# Designing an antibody against a bulb-type lectin domain

The target is a bulb-type lectin domain-containing protein from Percomorphaceae.

Target sequence (residues written without a prefix): MSKNSISTNQELRKGESLVSVNGNFKAILQEDGNFVVYKWSPIWATATNGKNPARLLLQSDSNLVLYTQDDKPVWSSGTAINADIRTMRLTLTNDGRLVVTRNGAQIWSS

Starting antibody Fv (heavy chain H: and light chain L:, each numbered sequentially): VH: EVQLVQSGAEVKKPGESLKISCKGSGYTSTDYLIGWVRQMPGKGLEWMGIIDLDNSATRYSPSFQGQVTISADKSITTAYLQWSSLKASDTAMYYCARTSWEHIDRFPYWGQGTLVTVSS VL: DIVMTQTPLSSPVTLGQPASISCRSSQSLLDALGNQVLSWLQQRPGQPPRLLIYKASTRDSGVPDRFSGSGAGTDFTLKISRVEAEDVGVYYCMQSLELPPTFGGGTKVEIK

A model of the two together, with the target as the first chain:
């Protein structure tokens, strides 16, 4: 099932992906642990291959984090705040950017 | 074990339509790509196009854009190559090849080929 | 389209002697992940293509170590250290930096 976003406290697991609405971009949490955006070739990545993350989680503290199976962070967007936000969304846009919004306002992009 | 099995050889006349298939097995993921490659008799290999089976997104090589249709049926892990009106110059061996997005740097899986002969 | 230029067109070799095949691309094959996205394929007579080398220098599973790939950017080489009878066929370089891929024109390796 193709989706272009995840919301607060949702996550992507290895092998899962986002697909932009226009179908031109795909973001994949790969078996090698990298999170990569493609437009028929890689255009952006977290460069976490070999670090063994298991999941990419959009947290209610506004942070986007890659965790190992035993919950060690190996990458983050660096956007954590001391609050519990229920209006977070991570979207793969039609121009190939990953964008995190809080209350509809962009706070991070790839 | 990943396998690609192509439909059988075809003998056709100019002007006829044709749809050939490439069925994959041994997959556990939906993030894979199937491409079609033509080899005219005695000639080299030419990529025709590629399709993402997950969402049917396609991209054609320029010389094949508008000349053929590449399509897929995700539910049976099958890609298709289709002509609406064959020409004698379409006589060739046609291969399918498979990769995944993660392994986009290589195409390790190839079908056995489908020989298409178009003659009056 | 990325143009792949392959030399020589034909490489007749004596059994047990080396062969060397060159491939040049019209632009760098370095991708955003730092990989040289160049493959070498073998096509034996009457058979489908077979992947030998990917990422310029990595042998695919089951490929004998007499096959080696090297190069970066726009210039790449496939070497067969000691040609065997089973190595007869046509060899293609292929870029997959921009999909659909493109092939070089092929090099026929044959025993003289």
């Amino acid at each position: 099932m193709s989706k272009n976003s995840i919301s607060t406290n949702q996550e992507l697991r290895k092998g899962e992906s986002l697909v932009s609405v226009n179908g031109n971009f795909k973001a994949i949490l790969q078996e090698d642990g990298n999170f990569v955006v493609y437009k028929w070739s890689p255009i952006w990545a977290t460069a976490t291959n070999g670090k063994n993350p298991a999941r990419l989680l959009l947290q209610s503290d506004s942070n986007l984090v890659l965790y190992t199976q035993d919950d060690k962070p190996v990458w983050s967007s660096g956007t954590a705040i001391n609050a519990d936000i229920r209006t977070m969304r991570l979207t793969l846009t039609n121009d190939g950017r990953l964008v995190v919004t809080r209350n509809g306002a962009q706070i991070w992009s790839s | 074990e990943v396998q690609l099995v192509q439909s059988g050889a075809e003998v056709k006349k100019p002007g006829e339509s044709l749809k050939i298939s490439c069925k994959g097995s041994g997959y556990t993921s939906t993030d894979y790509l199937i491409g079609w490659v033509r080899q005219m008799p005695g000639k080299g290999l030419e990529w025709m196009g590629i399709i993402d089976l997950d969402n049917s997104a396609t991209r054609y090589s320029p010389s094949f854009q508008g000349q053929v249709t590449i399509s897929a049926d995700k539910s049976i892990t099958t890609a298709y190559l289709q002509w609406s009106s064959l020409k004698a110059s379409d006589t060739a061996m046609y291969y399918c090849a498979r990769t995944s997005w993660e392994h986009i740097d290589r195409f390790p899986y190839w079908g056995q080929g489908t020989l298409v002969t178009v003659s009056s | 389209d990325i143009v792949m230029t392959q030399t020589p067109l034909s490489s007749p070799v004596t059994l047990g002697q080396p062969a060397s095949i060159s491939c040049r691309s019209s632009q760098s094959l370095l991708d955003a992940l730092g990989n040289q996205v160049l493959s070498w394929l073998q096509q034996r007579p009457g058979q489908p293509p077979r992947l030998l080398i990917y990422k310029a220098s990595t042998r695919d599973s089951g490929v004998p170590d007499r096959f080696s790939g090297s190069g970066a950017g726009t210039d790449f080489t496939l070497k067969i250290s000691r040609v065997e009878a089973e190595d007869v066929g046509v060899y293609y370089c292929m870029q997959s930096l921009e999909l659909p891929p493109t092939f070089g024109g092929g090099t026929k390796v044959e025993i003289k």

Every structure and every change in binding described here is a computational prediction, unconfirmed by measurement.

1. H:I104W puts tryptophan in CDR-H3, where isoleucine rests against target Y38. The replacement is predicted to be detrimental to binding, so the starting design remains the current lead. The variant cannot be placed reliably on the target, which leaves its contacts unknown. Possibly the indole ring is too bulky for this space.

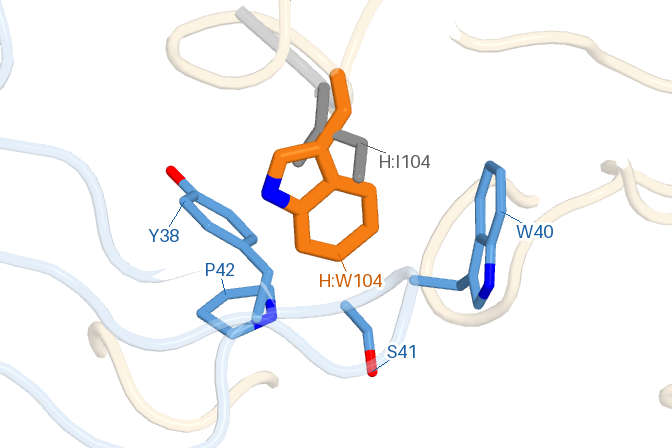
H:I104W near target Y38, W40, S41 and P42, with the old side chain gray, the new one orange and target residues blue. The close-ups each come from a single predicted structure, whose polar contacts are dashed; the text follows the consensus of the predictions, so the two can differ.

2. H:I50M changes a CDR-H2 isoleucine that lies against target W40. The prediction is that it weakens binding, and isoleucine stays. Again the modelled arrangement is too uncertain to interpret, though a flexible methionine may support the tryptophan ring less well than a compact, branched side chain.

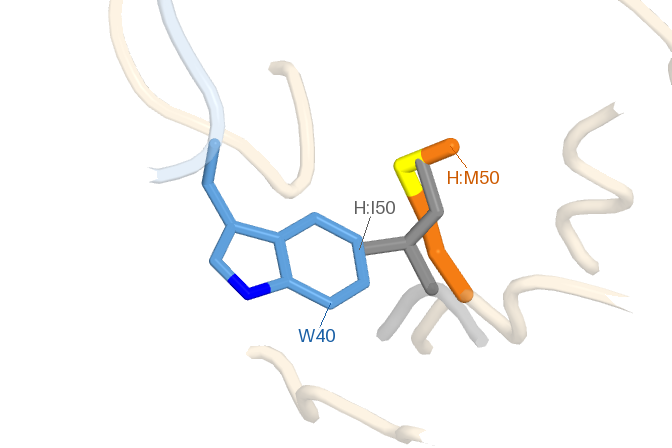
H:I50M beside target W40.

3. L:A32I enlarges a CDR-L1 alanine that only grazes target P42. This variant is computed to bind more tightly and becomes the current lead. The isoleucine packs against target P42, I43 and W44, while H:A57 gains contact with target W40. The larger side chain probably covers a nonpolar patch that alanine leaves mostly exposed.

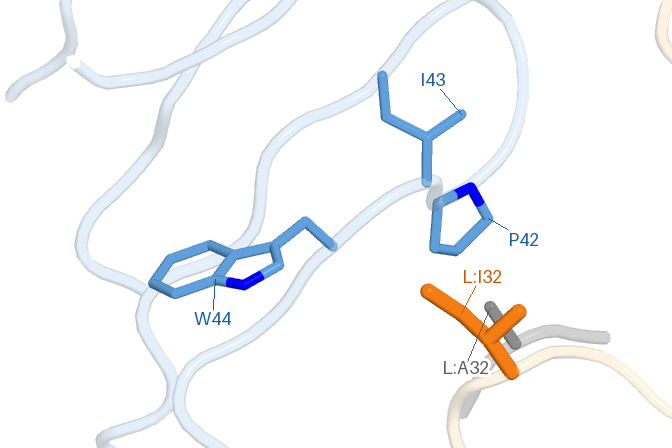
L:A32I with target P42, I43 and W44.

4. H:A57I replaces the CDR-H2 alanine that now touches target W40. It is predicted to benefit binding and joins L:A32I in the current lead. The isoleucine settles against target G23, and H:R59 gains packing with N24 and hydrogen bonds to the G23 and N24 backbone. Packing is lost between H:R59 and W40, H:E102 and E31, and H:I104 and Y38. A closer fit along the target's G23 loop may outweigh those losses.

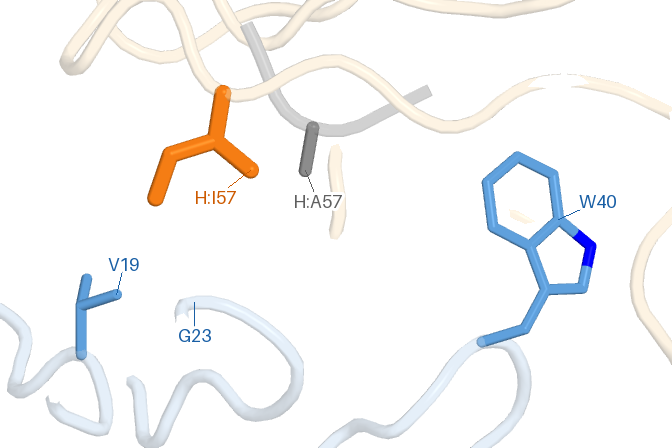
H:A57I among target V19, G23 and W40.

5. L:P101S exchanges a CDR-L3 proline, which sits against target W40, for a small polar residue. The expectation is that binding is about unchanged, and the replacement is not kept. Serine makes no consistent target contact, H:R59 stops packing against N24, and L:L97 loses its backbone hydrogen bond to S41. New contacts from L:D31 to target P42 and L:L33 to target V36 may compensate.

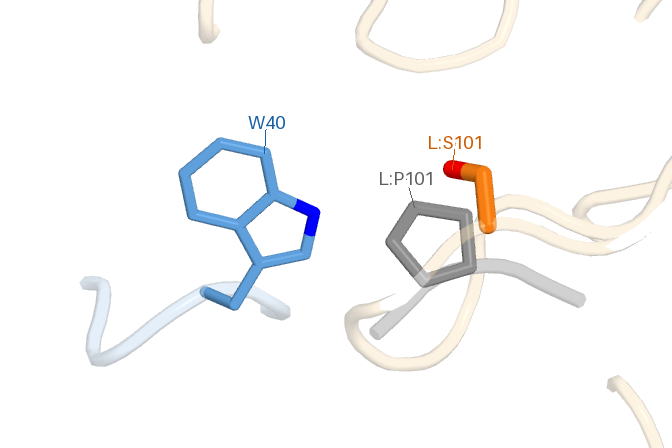
L:P101S beside target W40.

6. L:I32T puts threonine in place of the isoleucine that covers target P42, I43 and W44. The variant is modelled to bind far less tightly than the current lead and is set aside. Threonine hydrogen-bonds to the P42 backbone but gives up the packing, and H:E102 loses its hydrogen bond to the target D32 backbone. A polar bond seems a poor substitute for nonpolar coverage here, perhaps because the hydroxyl must shed water to form it.

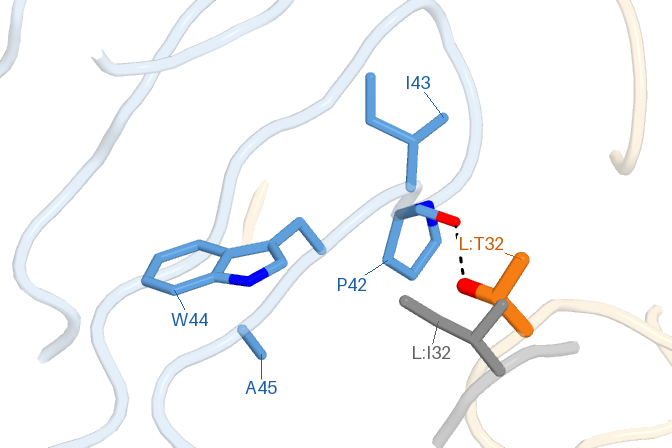
L:I32T with target P42, I43, W44 and A45.

7. H:I104M alters the CDR-H3 isoleucine, which in the current lead leans on target W40. The predicted effect on binding is unfavorable, so isoleucine is retained. Methionine still touches W40, and L:D31 gains contact with target P42, so the contacts do not explain the decline. Isoleucine's branched, less flexible shape may simply fit better.

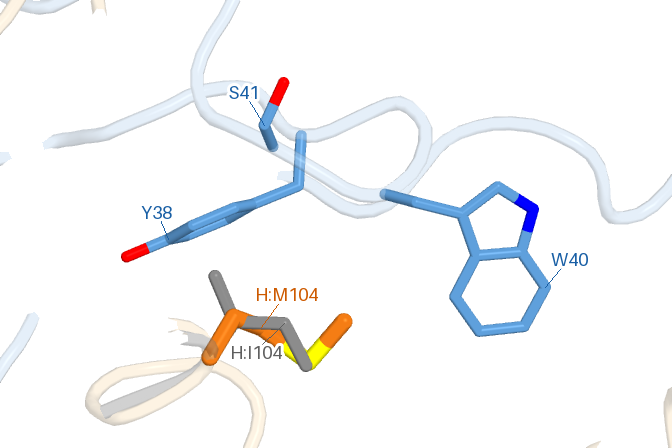
H:I104M near target Y38, W40 and S41.

8. H:R59A removes a CDR-H2 arginine that hydrogen-bonds to the backbone of target G23, N24 and K39 and also packs against N24. The prediction is that binding weakens greatly, and the current lead stands. Alanine touches target W40, and H:E102 regains packing with E31. Neither seems to make up for the guanidinium group, which can donate hydrogen bonds to backbone carbonyls well beyond alanine's reach.

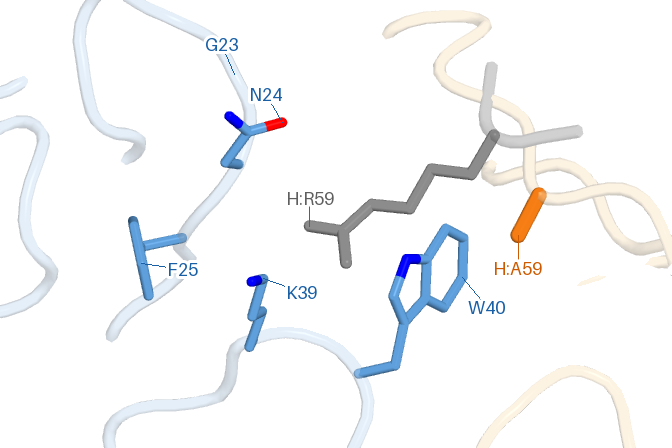
H:R59A with target G23, N24, F25, K39 and W40.

9. L:S96T adds a methyl group to a CDR-L3 serine whose backbone hydrogen-bonds to target W40. This variant is computed to bind about as tightly as the current lead and is not carried forward. The hydrogen bond survives, although H:R59 loses packing with N24 and L:P101 with W40. Because the position acts through its backbone, a similar side chain probably matters little.

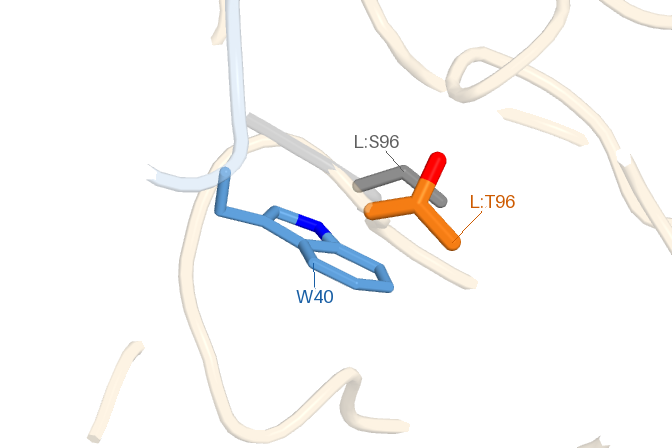
L:S96T beside target W40.

10. H:I104G strips away the isoleucine side chain that rests on target W40. It is predicted to harm binding, so the current lead is unchanged. Glycine scarcely reaches W40. The lost nonpolar contact is a plausible cause, and glycine may also make CDR-H3 more flexible and therefore more costly to hold in place.

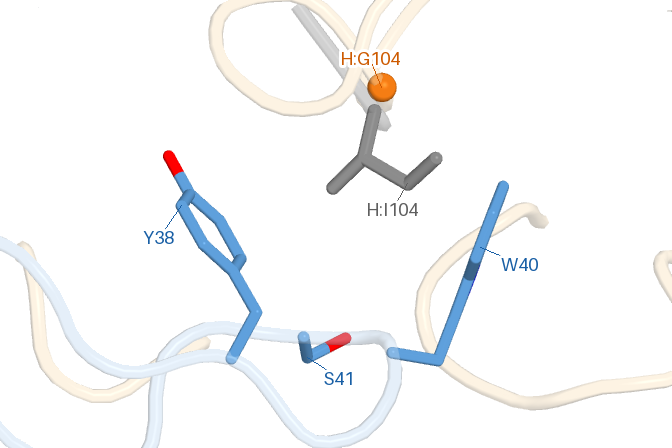
H:I104G near target Y38, W40 and S41.

11. H:D52G replaces a CDR-H2 aspartate that forms a salt bridge with target K26. Binding is expected to weaken sharply, and aspartate is kept. Glycine has no charge to offer K26 and only brushes target W40. H:R59 also shifts onto W40, giving up its hold on G23 and N24. The aspartate thus appears both to pair with the lysine and to help position nearby contacts.

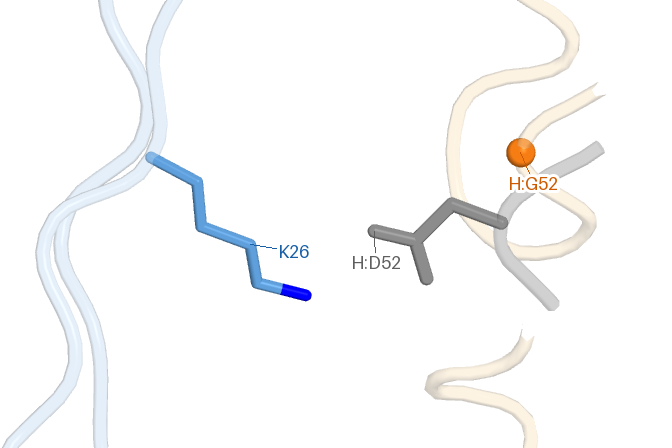
H:D52G beside target K26.

12. H:I104T swaps the isoleucine against target W40 for a smaller residue that is also branched but carries a hydroxyl. The variant is modelled to bind far less tightly than the current lead and is dropped. Threonine still packs against W40 and adds a hydrogen bond to its backbone. However, H:E102 loses its bond to the target D32 backbone, and L:P101 loses contact with W40. A polar group in these aromatic surroundings may disturb more than it contributes.

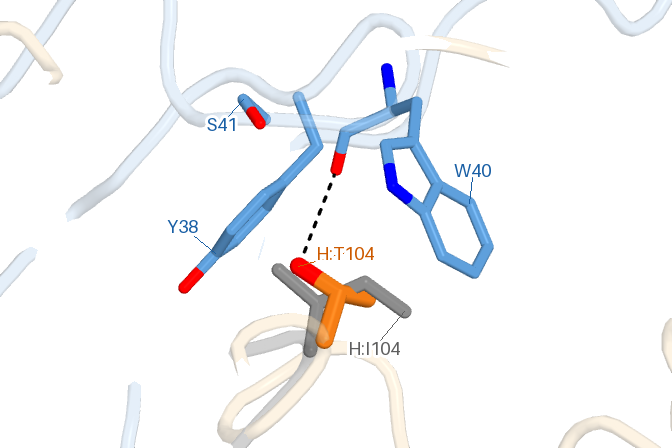
H:I104T near target Y38, W40 and S41.

13. L:P101L puts leucine where the CDR-L3 proline meets target W40. It is predicted to be highly beneficial for binding and enters the current lead. Leucine also lies against W40, while H:E102 regains packing with target E31 and H:I104 with Y38. H:R59 loses its G23 hydrogen bond and N24 packing. Since serine here was about neutral, proline probably adds little, whereas the larger leucine may fill the space beside W40 and help seat CDR-H3.

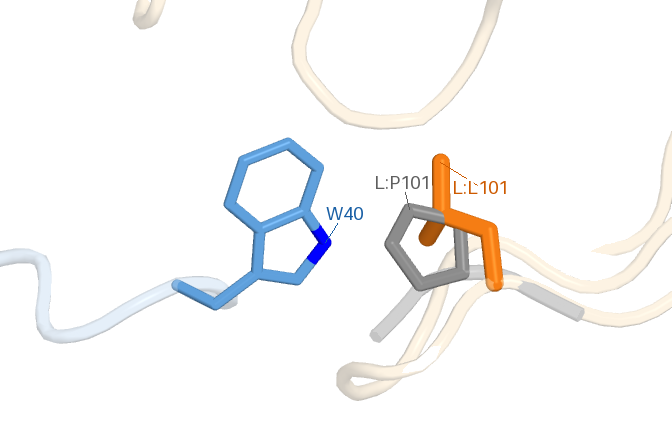
L:P101L beside target W40.

14. L:S96T returns, now alongside L:L101, at the serine whose backbone bonds to target W40. The prediction is that it leaves binding essentially unchanged, and serine stays. The backbone bond persists, and H:L33 gains contact with W40. As this trial suggests, an added contact need not bring a gain in predicted affinity.

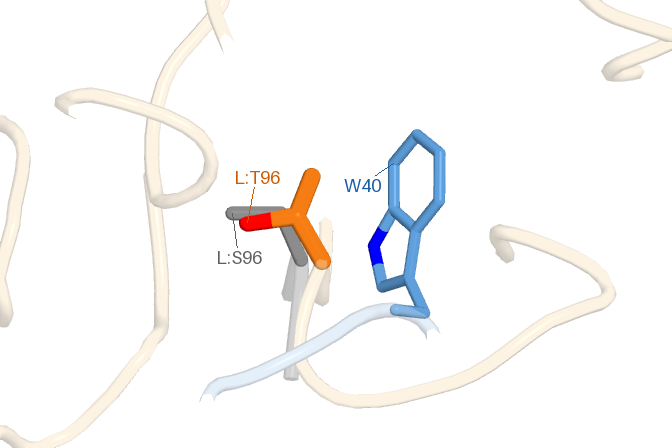
L:S96T with target W40.

15. L:I32A restores the starting alanine in place of the isoleucine spanning target P42, I43 and W44. This variant is computed to bind less tightly than the current lead, so isoleucine remains. Alanine packs only against I43. Elsewhere, H:L33 touches target W40 and H:E102 shifts its packing from target E31 to D32. The result mirrors trial 3 and suggests that covering this patch still matters after the other replacements.

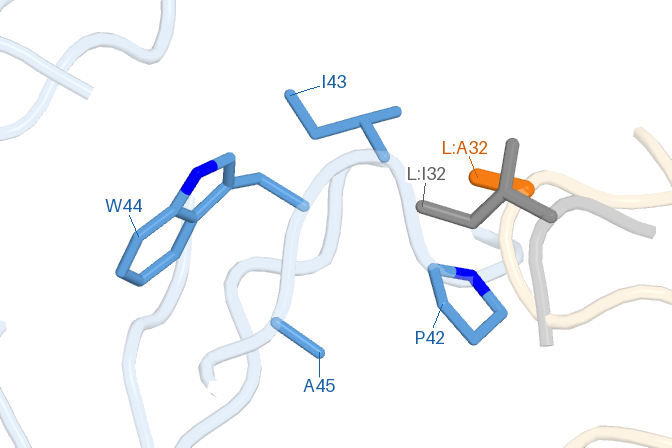
L:I32A with target P42, I43, W44 and A45.

16. H:D31V exchanges a CDR-H1 aspartate, in marginal contact with target I28, for a nonpolar valine. It is predicted to be neutral for binding and is not adopted. Valine makes only glancing contact with target G15. The position probably lies too far toward the rim for either side chain to count for much.

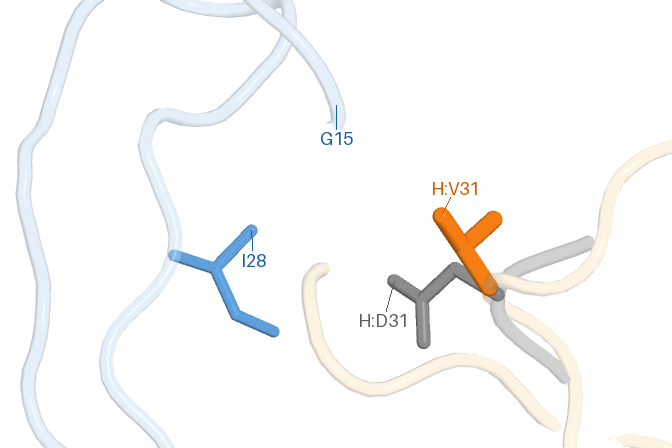
H:D31V near target G15 and I28.

The best design overall is H:A57I/L:A32I/L:P101L, from trial 13. It is predicted to bind far more tightly than the starting design, and its interface is modelled with confidence.

Final sequence: VH: EVQLVQSGAEVKKPGESLKISCKGSGYTSTDYLIGWVRQMPGKGLEWMGIIDLDNSITRYSPSFQGQVTISADKSITTAYLQWSSLKASDTAMYYCARTSWEHIDRFPYWGQGTLVTVSS VL: DIVMTQTPLSSPVTLGQPASISCRSSQSLLDILGNQVLSWLQQRPGQPPRLLIYKASTRDSGVPDRFSGSGAGTDFTLKISRVEAEDVGVYYCMQSLELPLTFGGGTKVEIK

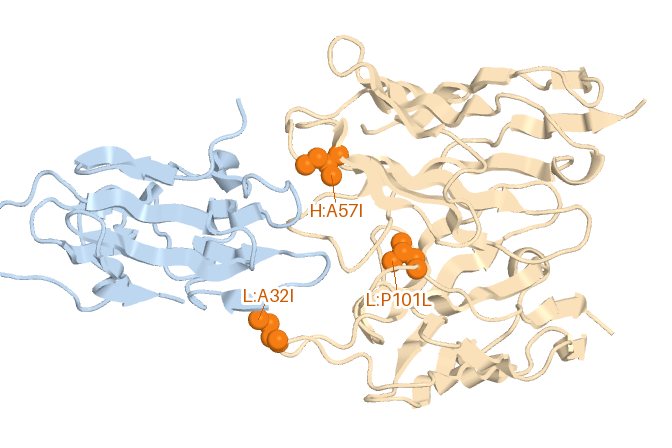
The whole final complex, with the target pale blue, the binder pale orange and the side chains of H:A57I/L:A32I/L:P101L as orange spheres.

The predictions favor a binder that surrounds target W40 with nonpolar side chains, here H:I50, H:W101, H:I104, H:F107, L:L99 and L:L101. Shape appears to matter as well as hydrophobicity. Leucine is preferred to proline or serine at L:101, isoleucine to methionine at H:50, and isoleucine to tryptophan, methionine, glycine or threonine at H:104. Isoleucine is also favored over alanine at L:32, against target P42, I43 and W44, and at H:57, against target G23.

Around this core, the predictions favor keeping aspartate at H:52 to pair with target K26, and arginine at H:59 to reach the target backbone, at K39 in the final design. Other modelled contacts go untested by replacement: H:D54 also pairs with K26, H:W101 lies across K26, I28 and Y38, and H:E102 bonds to the backbone of E31 and D32. L:96 tolerates threonine and H:31 tolerates valine, with no predicted gain. The changes most worth avoiding are removing the charged side chain of H:D52 or H:R59, and putting threonine at L:32 or H:104, even though it forms a new hydrogen bond at both.